The target is a DUF3848 domain-containing protein from Bacillota. Its site consists of an exposed strand edge, flanked by a hydrophobic patch and a cluster of acidic residues.

Target sequence: MEEKYFLPVLEAKKQIAIKAISACNEYTSRFGLFLTPSEVNEIVRCQHETLKEMGRIELGQSIIPKLIYEFCDSQYVSQDNYVQILEEFQEMFYYFKNESLEDLSDDELISGMKKYFDNECQGSIERLRSTYLENMCKNSRYDYDLYGDMYEEYDEKDGGDFGEDV

The starting design, an 81-residue minibinder: SHLSEESVKELEKVAIASYEKVSGQEPTISTRQESGEIIFRLKSDSGILVVLRIPVLPGETVAEISEEIVHEFDLVKEVFQ

Backbone model:
């Protein structure tokens, strides 16, 4: 009973998302970025499959426009990779939200993804995926020692060298 | 602007009731406000996570936001009408 009701809800949410994403073209055209109706439909279908796999139902406002507005001014986003960027980053967003147990807000996560993508990752999608996953998995806050686990992550830069004892 | 803690608690009660109506289960809830939105995250022991993002417009009342929450959860019932 409950499962058959999810399909109609998800379809209605697809149409709302299509409208919201299409509306972003008015703004992104200034950056040379435009999504055709076919591309918008593909992105929404991809998001729907991601949400289904992650066991998430999203109501109200879509996060896809937030990704669009945050990334459209990136020097590493062009018309050639625009759809790929959006599809991979929405998947990455939901993966990190699930893995972090929702520790970061939506805006914090998206902003962090943008900063890493443009800076540390130099526009590499694969590097962003591995960097964020690694940070989320290893970045448990441990405040027992002010020099402790935060500075042990710095030891990865130095970690090939053993200490004086060895 | 920002909703008061009392307004947020009132809205959480609406979201919890709405989730229970659809899922038949009592959820846990967490709430954030950011970028002119209020965001509710509701999850039951069965693992169904619902994330609801509602814009908070200047001058909007708790009653108006409550109606949006109920409307978002009632989409399934509109399909039968």
């Amino acid at each position: 009973m409950e499962e058959k009701y999810f399909l109609p809800v998800l379809e209605a949410k697809k149409q709302i998302a299509i409208k919201a994403i299409s509306a972003c073209n008015e703004y992104t055209s200034r950056f040379g970025l435009f999504l055709t109706p076919s591309e918008v439909n593909e992105i929404v279908r991809c998001q729907h499959e991601t949400l289904k796999e992650m066991g998430r139902i999203e109501l109200g406002q879509s996060i896809i426009p937030k990704l669009i507005y945050e990334f459209c001014d990136s020097q590493y986003v062009s018309q050639d990779n625009y759809v790929q960027i959006l599809e991979e980053f929405q998947e990455m967003f939901y993966y990190f939200k699930n893995e972090s147990l929702e520790d970061l807000s939506d805006d914090e996560l998206i902003s962090g993804m943008k900063k890493y993508f443009d800076n540390e990752c130099q526009g590499s999608i694969e590097r962003l995926r591995s960097t964020y996953l690694e940070n989320m998995c290893k970045n448990s806050r441990y405040d027992y020692d002010l020099y402790g686990d935060m500075y042990e992550e710095y030891d990865e830069k130095d970690g090939g060298d053993f200490g004086e004892d060895v | 602007s920002h909703l008061s803690e009392e307004s947020v608690k009132e809205l959480e009660k609406v979201a919890i009731a709405s989730y229970e109506k659809v899922s038949g289960q009592e959820p846990t809830i967490s709430t954030r406000q950011e970028s002119g939105e209020i965001i509710f995250r509701l999850k039951s022991d069965s693992g169904i996570l619902v994330v609801l993002r509602i814009p908070v417009l200047p001058g909007e009342t708790v009653a108006e936001i409550s109606e949006e929450i109920v409307h978002e959860f009632d989409l399934v019932k509109e399909v039968f009408q």

The binder's third strand pairs with the backbone of target I57, L59 and Q61. Its second helix lies against target V9 and L59, while its first two strands face the acidic stretch from target E102 to D107. Every statement about binding here comes from a prediction, with structures and outcomes alike computed rather than measured.

Each step makes substitutions in the binder and is compared with the running best, which is replaced only when a variant ranks better.

## Step 1: E34Q+R53L+F80I

Binder E34 hydrogen-bonds to target S105 and the backbone of D106 and D107. Binder R53 forms salt bridges with target E58 and D106, and F80 grazes target Y5. The variant ranks far worse. Q34 loses the hydrogen bonds, L53 keeps its strand pairing without the salt bridges, and I80 makes no lasting contact. The lost polar interactions are a likely cause, though the blame cannot be apportioned.

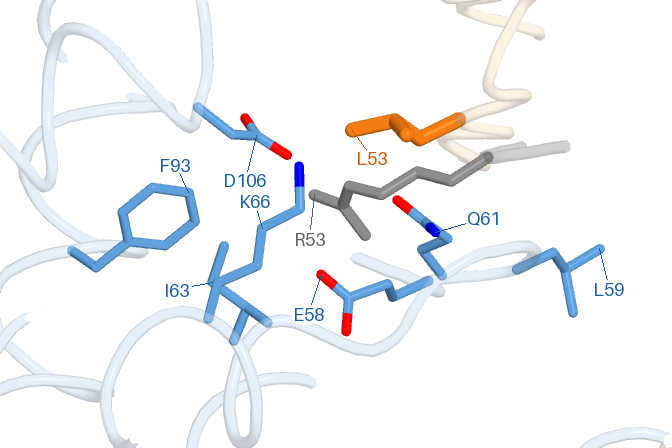
R53L, with the old side chain in gray, the new in orange, and target residues including E58 and D106 in blue. Throughout, dashed lines are the polar contacts of just the one model drawn; the discussion ignores those that don't recur across predictions.

## Step 2: I48F+V50F+L52M

In and just before the third strand, binder I48 rests on target F6 and I57, while V50 and L52 meet target L59. The ranking hardly moves. F48 now reaches target M1 and G55 through I57, F50 adds target I57, and M52 stays on L59. Extra hydrophobic bulk here seems to bring no net benefit.

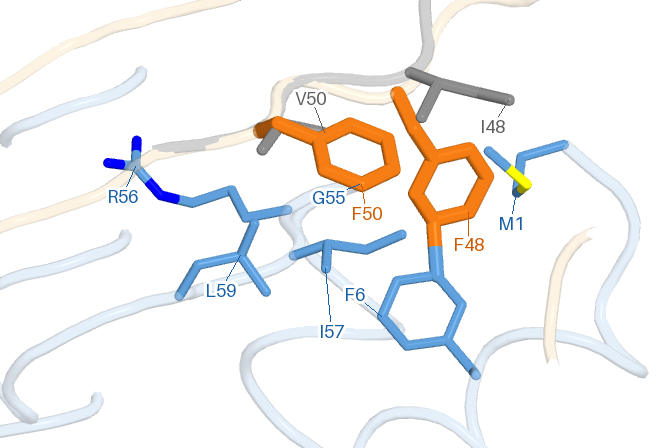
I48F+V50F near target M1, F6, I57 and L59.

## Step 3: E26K

Binder E26 sits in a loop with no stable contact to the target. Reversing its charge is expected to make little difference. K26 is equally detached, which probably explains the indifference.

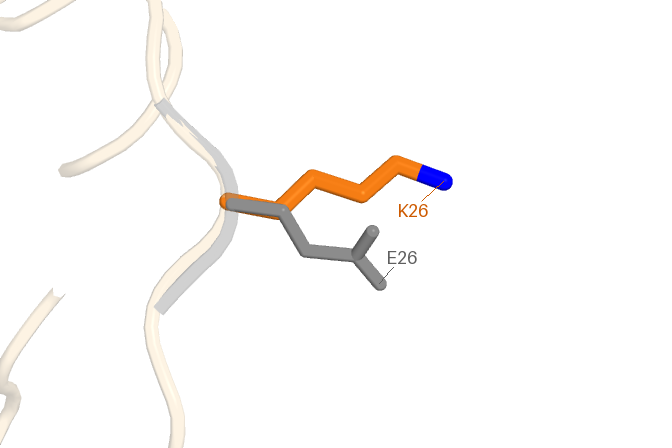
E26K, with the old binder laid onto the new pose and no target residue near enough to draw.

## Step 4: R32L+E34P+I39K

Binder R32 hydrogen-bonds to the backbone of target E102 and D103, E34 engages target S105 through D107, and I39 brushes target D106. Together the substitutions are expected to hurt. L32 and P34 lose contact, and binder S35 gives up its hydrogen bond to target D107. K39 gains a salt bridge to target D106 but lies near the positive K97, apparently a poor exchange. Proline may also disturb the first strand.

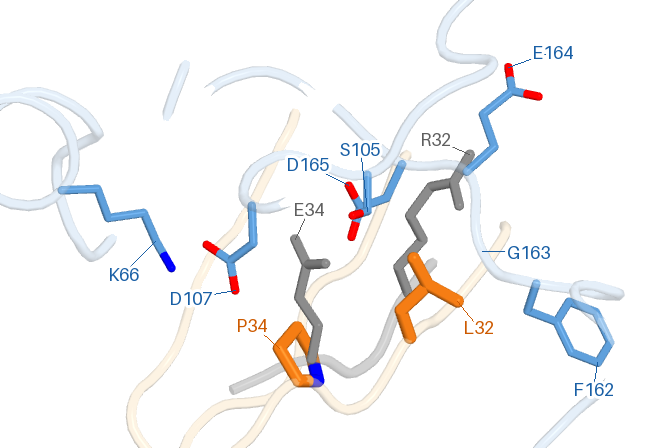
R32L+E34P near target S105, D107 and F162.

## Step 5: E34R

Here binder E34, the first-strand partner of target S105, D106 and D107, changes alone. The design ranks far worse. R34 still bonds to S105, but the backbone hydrogen bonds vanish, as does the link from binder S35 to target D107. Although a positive charge looks suited to acidic neighbours, backbone NH groups at the start of a helix need an acceptor, which glutamate probably supplies and arginine cannot.

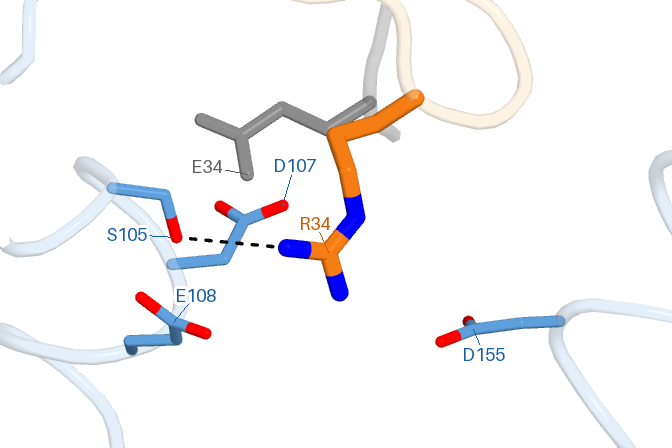
E34R near target S105 and D107, with the old binder laid onto the new pose.

## Step 6: L52V

Binder L52, in the pairing strand, lies against target L59. With valine the design ranks better and becomes the running best. V52 touches the same residue, so the contacts do not explain the gain. One possibility is that valine, a β-branched residue that favors strands, steadies the paired backbone.

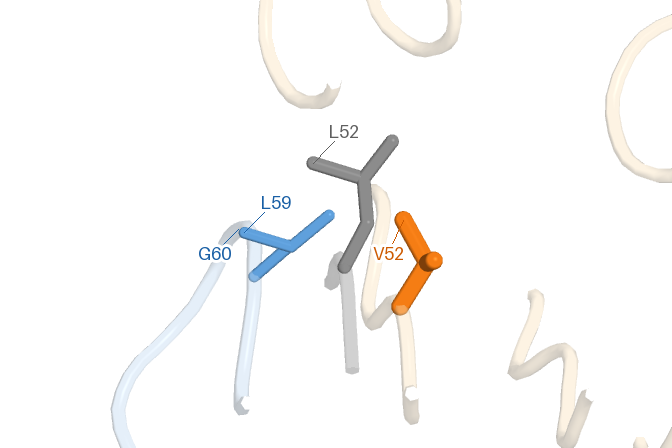
L52V beside target L59 and G60.

## Step 7: E37S+R41Y+R53A

All three binder residues form salt bridges: E37 with target K66, R41 with target E102, and R53 with target E58 and D106. The variant ranks about level with the running best. Those bridges disappear, but S37 hydrogen-bonds to target Q61, A53 keeps the strand pairing, and binder L49 adds a backbone bond to target G55. These gains may offset the losses.

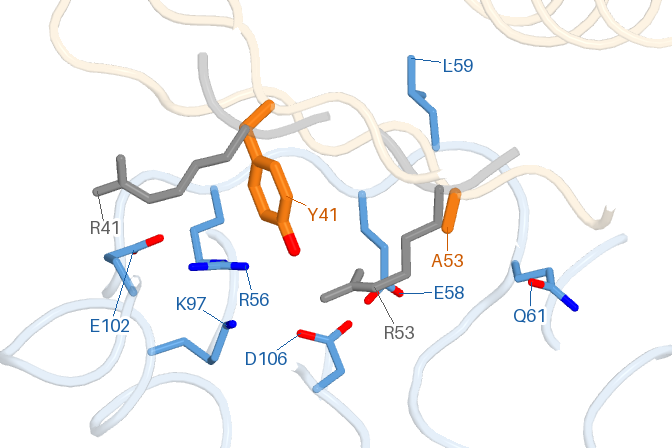
R41Y+R53A near target E58, K97, E102 and D106.

## Step 8: E37L+R53K+F80Y

Binder E37 touches target Q61 and K66, R53 bridges target E58 and D106, and F80 now rests on target I57. This combination is expected to hurt greatly. In a shifted pose, L37 loses the K66 salt bridge and Y80 moves to target Y5 and L7. K53 retains its bridges but no longer lies against target Q61 and I63. Any of these changes could contribute.

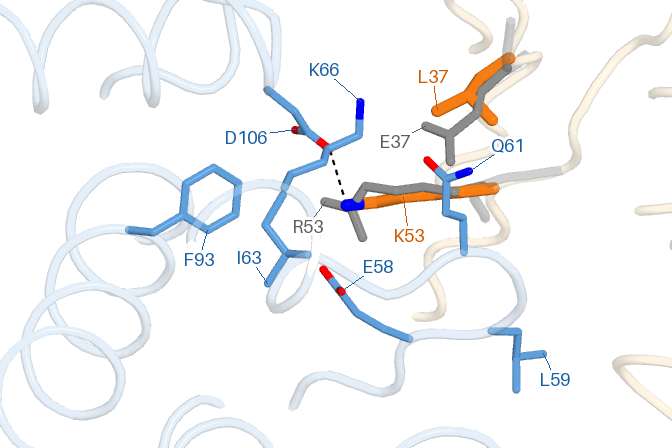
E37L+R53K near target E58, Q61, K66 and D106.

## Step 9: T28V+R32S+V50T

Binder T28 has no regular target partner, R32 bonds to the backbone of target E102 and D103, and V50 sits against target I57 and L59. The result ranks better, and all three substitutions join L52V in the running best. Neither V28 nor S32 holds a contact, while T50 keeps valine's partners. Binder L49 gains a backbone bond to target G55, and E34 loses its bond to target S105. Longer strand pairing may contribute, but no single substitution can be credited.

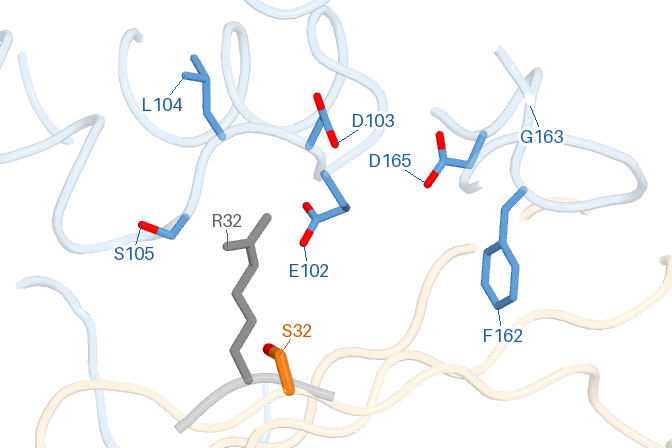
R32S near target E102, D103 and S105.

## Step 10: E34R+E37R+F80H

Binder E34 holds the backbone of target D106 and D107, E37 pairs with target K66, and F80 contacts target I57. The new design ranks far worse and adopts a different pose. R34 lies on target E102, R37 forms a salt bridge with target D106, and H80 is disengaged. Complementary charge again seems unable to replace the glutamate's backbone bonds, although three residues change at once.

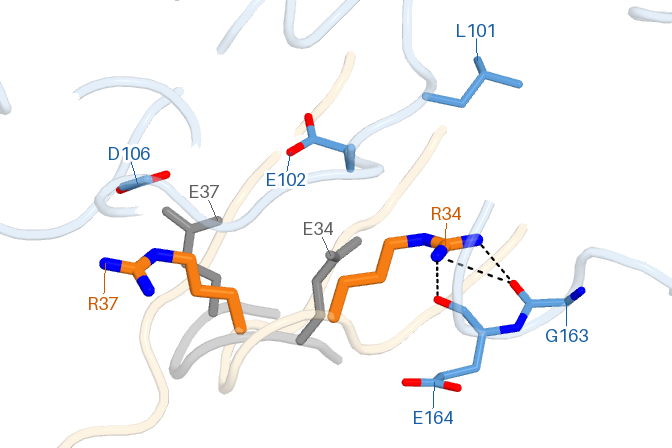
E34R+E37R near target E102 and D106, with the old binder laid onto the new pose.

## Step 11: E34G+L49W+V51Y

Binder E34 bonds to target D106 and D107, while L49 and V51 pair with the backbone of target G55, I57 and L59. These substitutions are expected to hurt badly. The pose shifts, G34 scarcely reaches D107, and W49 loses the G55 bond. New hydrogen bonds from Y51 to target R56 and E102 apparently fail to compensate.

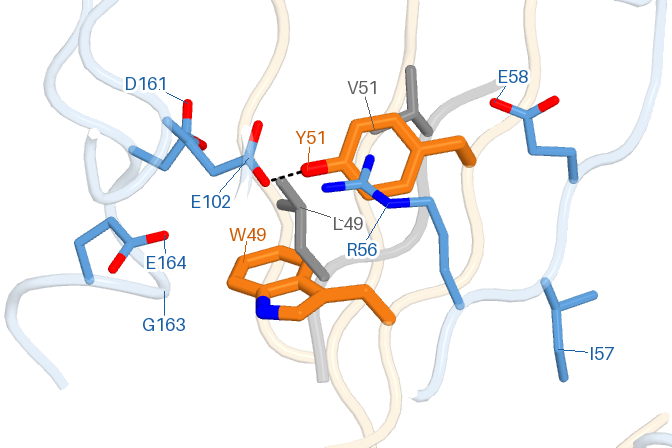
L49W+V51Y near target R56, I57 and E102.

## Step 12: V28T+S35G+T50V

Binder V28 makes no lasting contact, S35 hydrogen-bonds to target D107, and T50 touches target I57 and L59. The ranking is essentially unchanged. The pose shifts and G35 loses the hydrogen bond, while T28 stays free and V50 keeps the same partners. Since two substitutions from step 9 are undone without evident cost, R32S may have mattered most there, though S35G clouds the comparison.

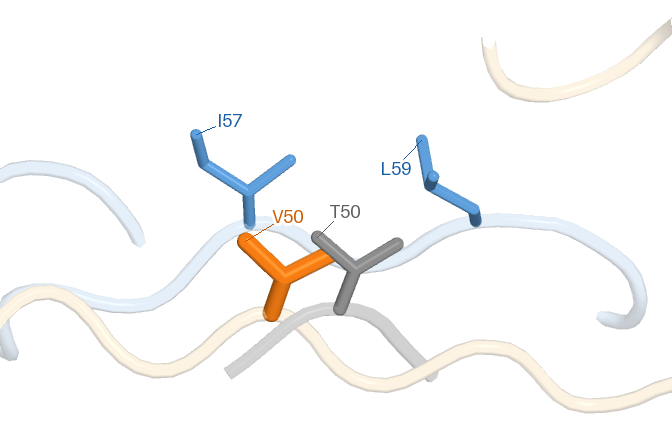
T50V beside target I57 and L59.

## Step 13: E78D

Binder E78, in the second helix, leans on target V9. Aspartate in its place ranks far worse. D78 loses V9 and only skims target F6, and the pose shifts. Because the charge is unchanged, glutamate's extra methylene probably matters, either for reaching the hydrophobic patch or for its greater helix preference.

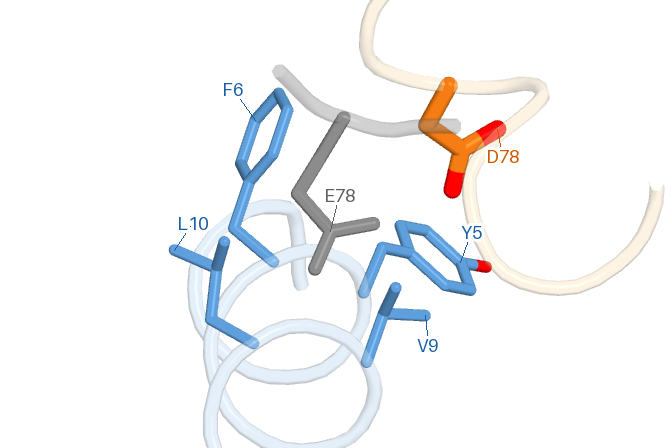
E78D near target F6 and V9.

## Step 14: V51F

Binder V51 makes backbone hydrogen bonds with target I57 and L59 at the middle of the pairing. Phenylalanine is expected to hurt severely. The bonds persist and the ring meets target R56 and E102, but binder I48 leaves target R56 and binder E37 leaves target Q61. A bulky ring may unsettle the surrounding fit, which would also agree with the tyrosine in step 11.

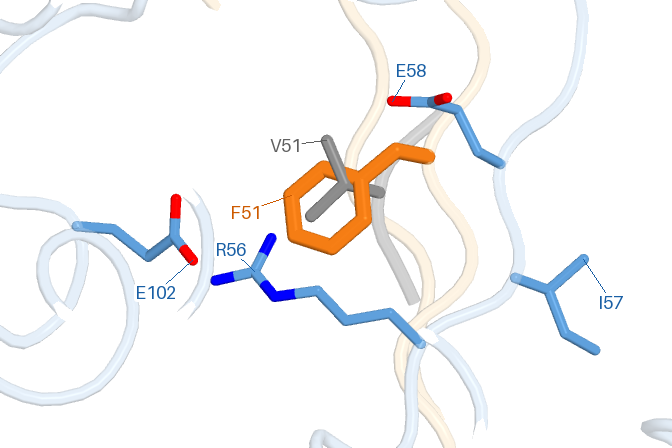
V51F near target R56, E58 and E102.

## Step 15: K43R

Binder K43, in the second strand, makes only glancing contact with target E164. Arginine ranks neither better nor worse. It finds no stable partner, suggesting that this position is peripheral.

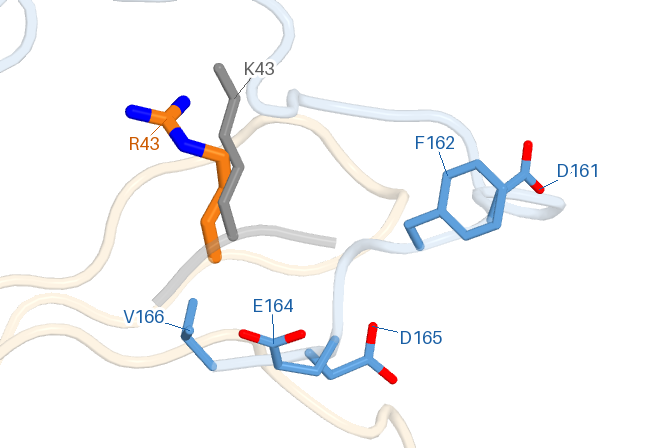
K43R near target F162, E164 and D165.

## Step 16: F80W

Binder F80 rests on target I57 at the end of the second helix. Enlarging the ring leaves the ranking about where it was. W80 keeps that contact while binder V79 loses its own with I57, so the larger ring may simply redistribute the packing.

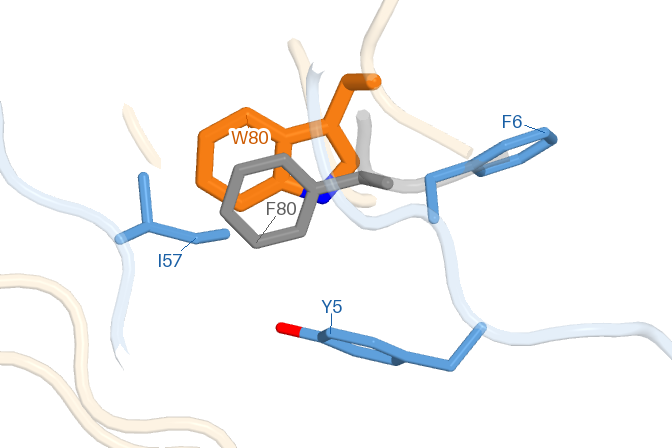
F80W near target Y5, F6 and I57.

## Step 17: R53Q

Binder R53 combines strand pairing with salt bridges to target E58 and D106. Changed alone to glutamine, it gives a design that ranks worse. Q53 keeps the backbone bonds to target L59 and Q61 but loses the bridges. They probably help in this setting, although step 7 shows that they can be spared when nearby residues also change.

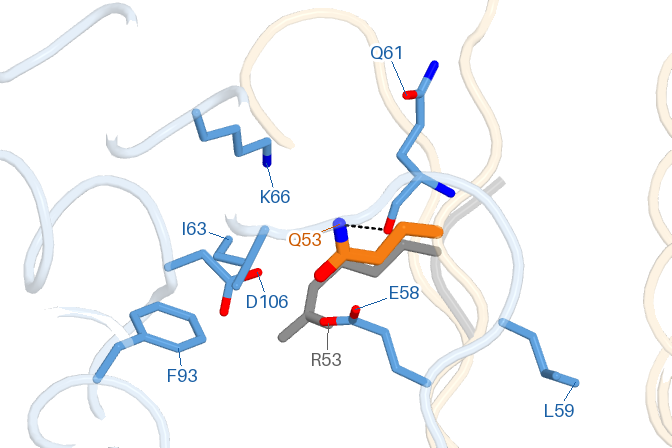
R53Q near target E58, Q61 and D106.

## Step 18: I29L+P55Y+Q81L

Binder P55, in the third strand, lies against target Q61, while I29 and Q81 have no regular target partners. The variant ranks far worse. In a different pose, Y55 bonds to the backbone of target L59 and touches G60 and Q61, with L29 and L81 still out of contact. Replacing proline frees a backbone NH that may encourage another strand register, but this substitution is not tested alone.

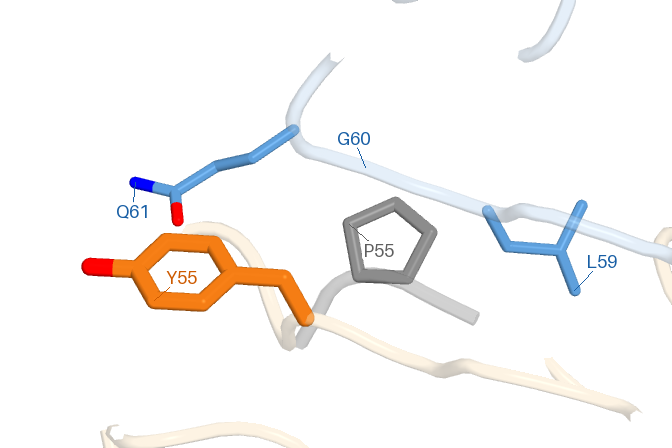
P55Y near target L59, G60 and Q61, with the old binder laid onto the new pose.

## The resulting design

The overall best is the design from step 9, carrying T28V+R32S+V50T+L52V. It ranks far better than the start, and its interface is predicted with confidence.

Final sequence: SHLSEESVKELEKVAIASYEKVSGQEPVISTSQESGEIIFRLKSDSGILTVVRIPVLPGETVAEISEEIVHEFDLVKEVFQ

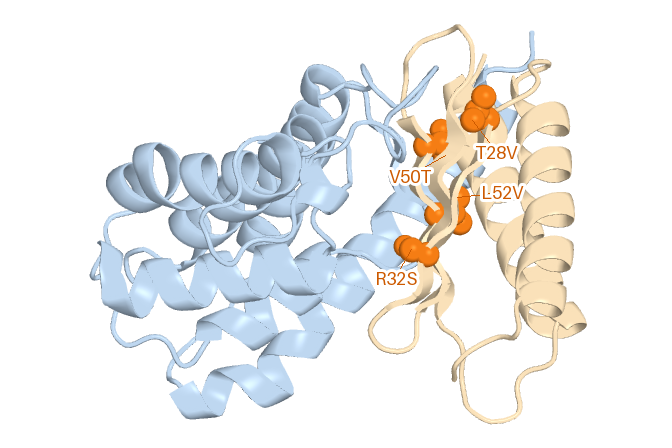
The whole final complex, with the target pale blue, the binder pale orange, and side chains that differ from the start as orange spheres.

## What the target wants

The predictions favor a binder strand whose residues 49, 51 and 53 pair with the target backbone from G55 to Q61. Compact β-branched side chains suit its middle: valine at 51 and 52, and threonine or valine at 50. Arginine is preferred to glutamine at binder 53, where it reaches target E58 and D106, though its value depends on its neighbours.

On either side of this strand, the predictions favor a glutamate. Binder E34 bonds to the backbone of target D106 and D107 despite their like charge, and binder E78 reaches target V9. Phenylalanine and tryptophan serve about equally at binder 80, against target I57.

The changes to avoid, all expected to hurt, are arginine at binder 34, an aromatic ring at 51 and aspartate at 78. Other replacements of E34, and the loss of P55, are also suspect, though seen only in combinations. Across this site, preserving backbone hydrogen bonds and a close fit appears to matter more than adding bulk or opposite charge.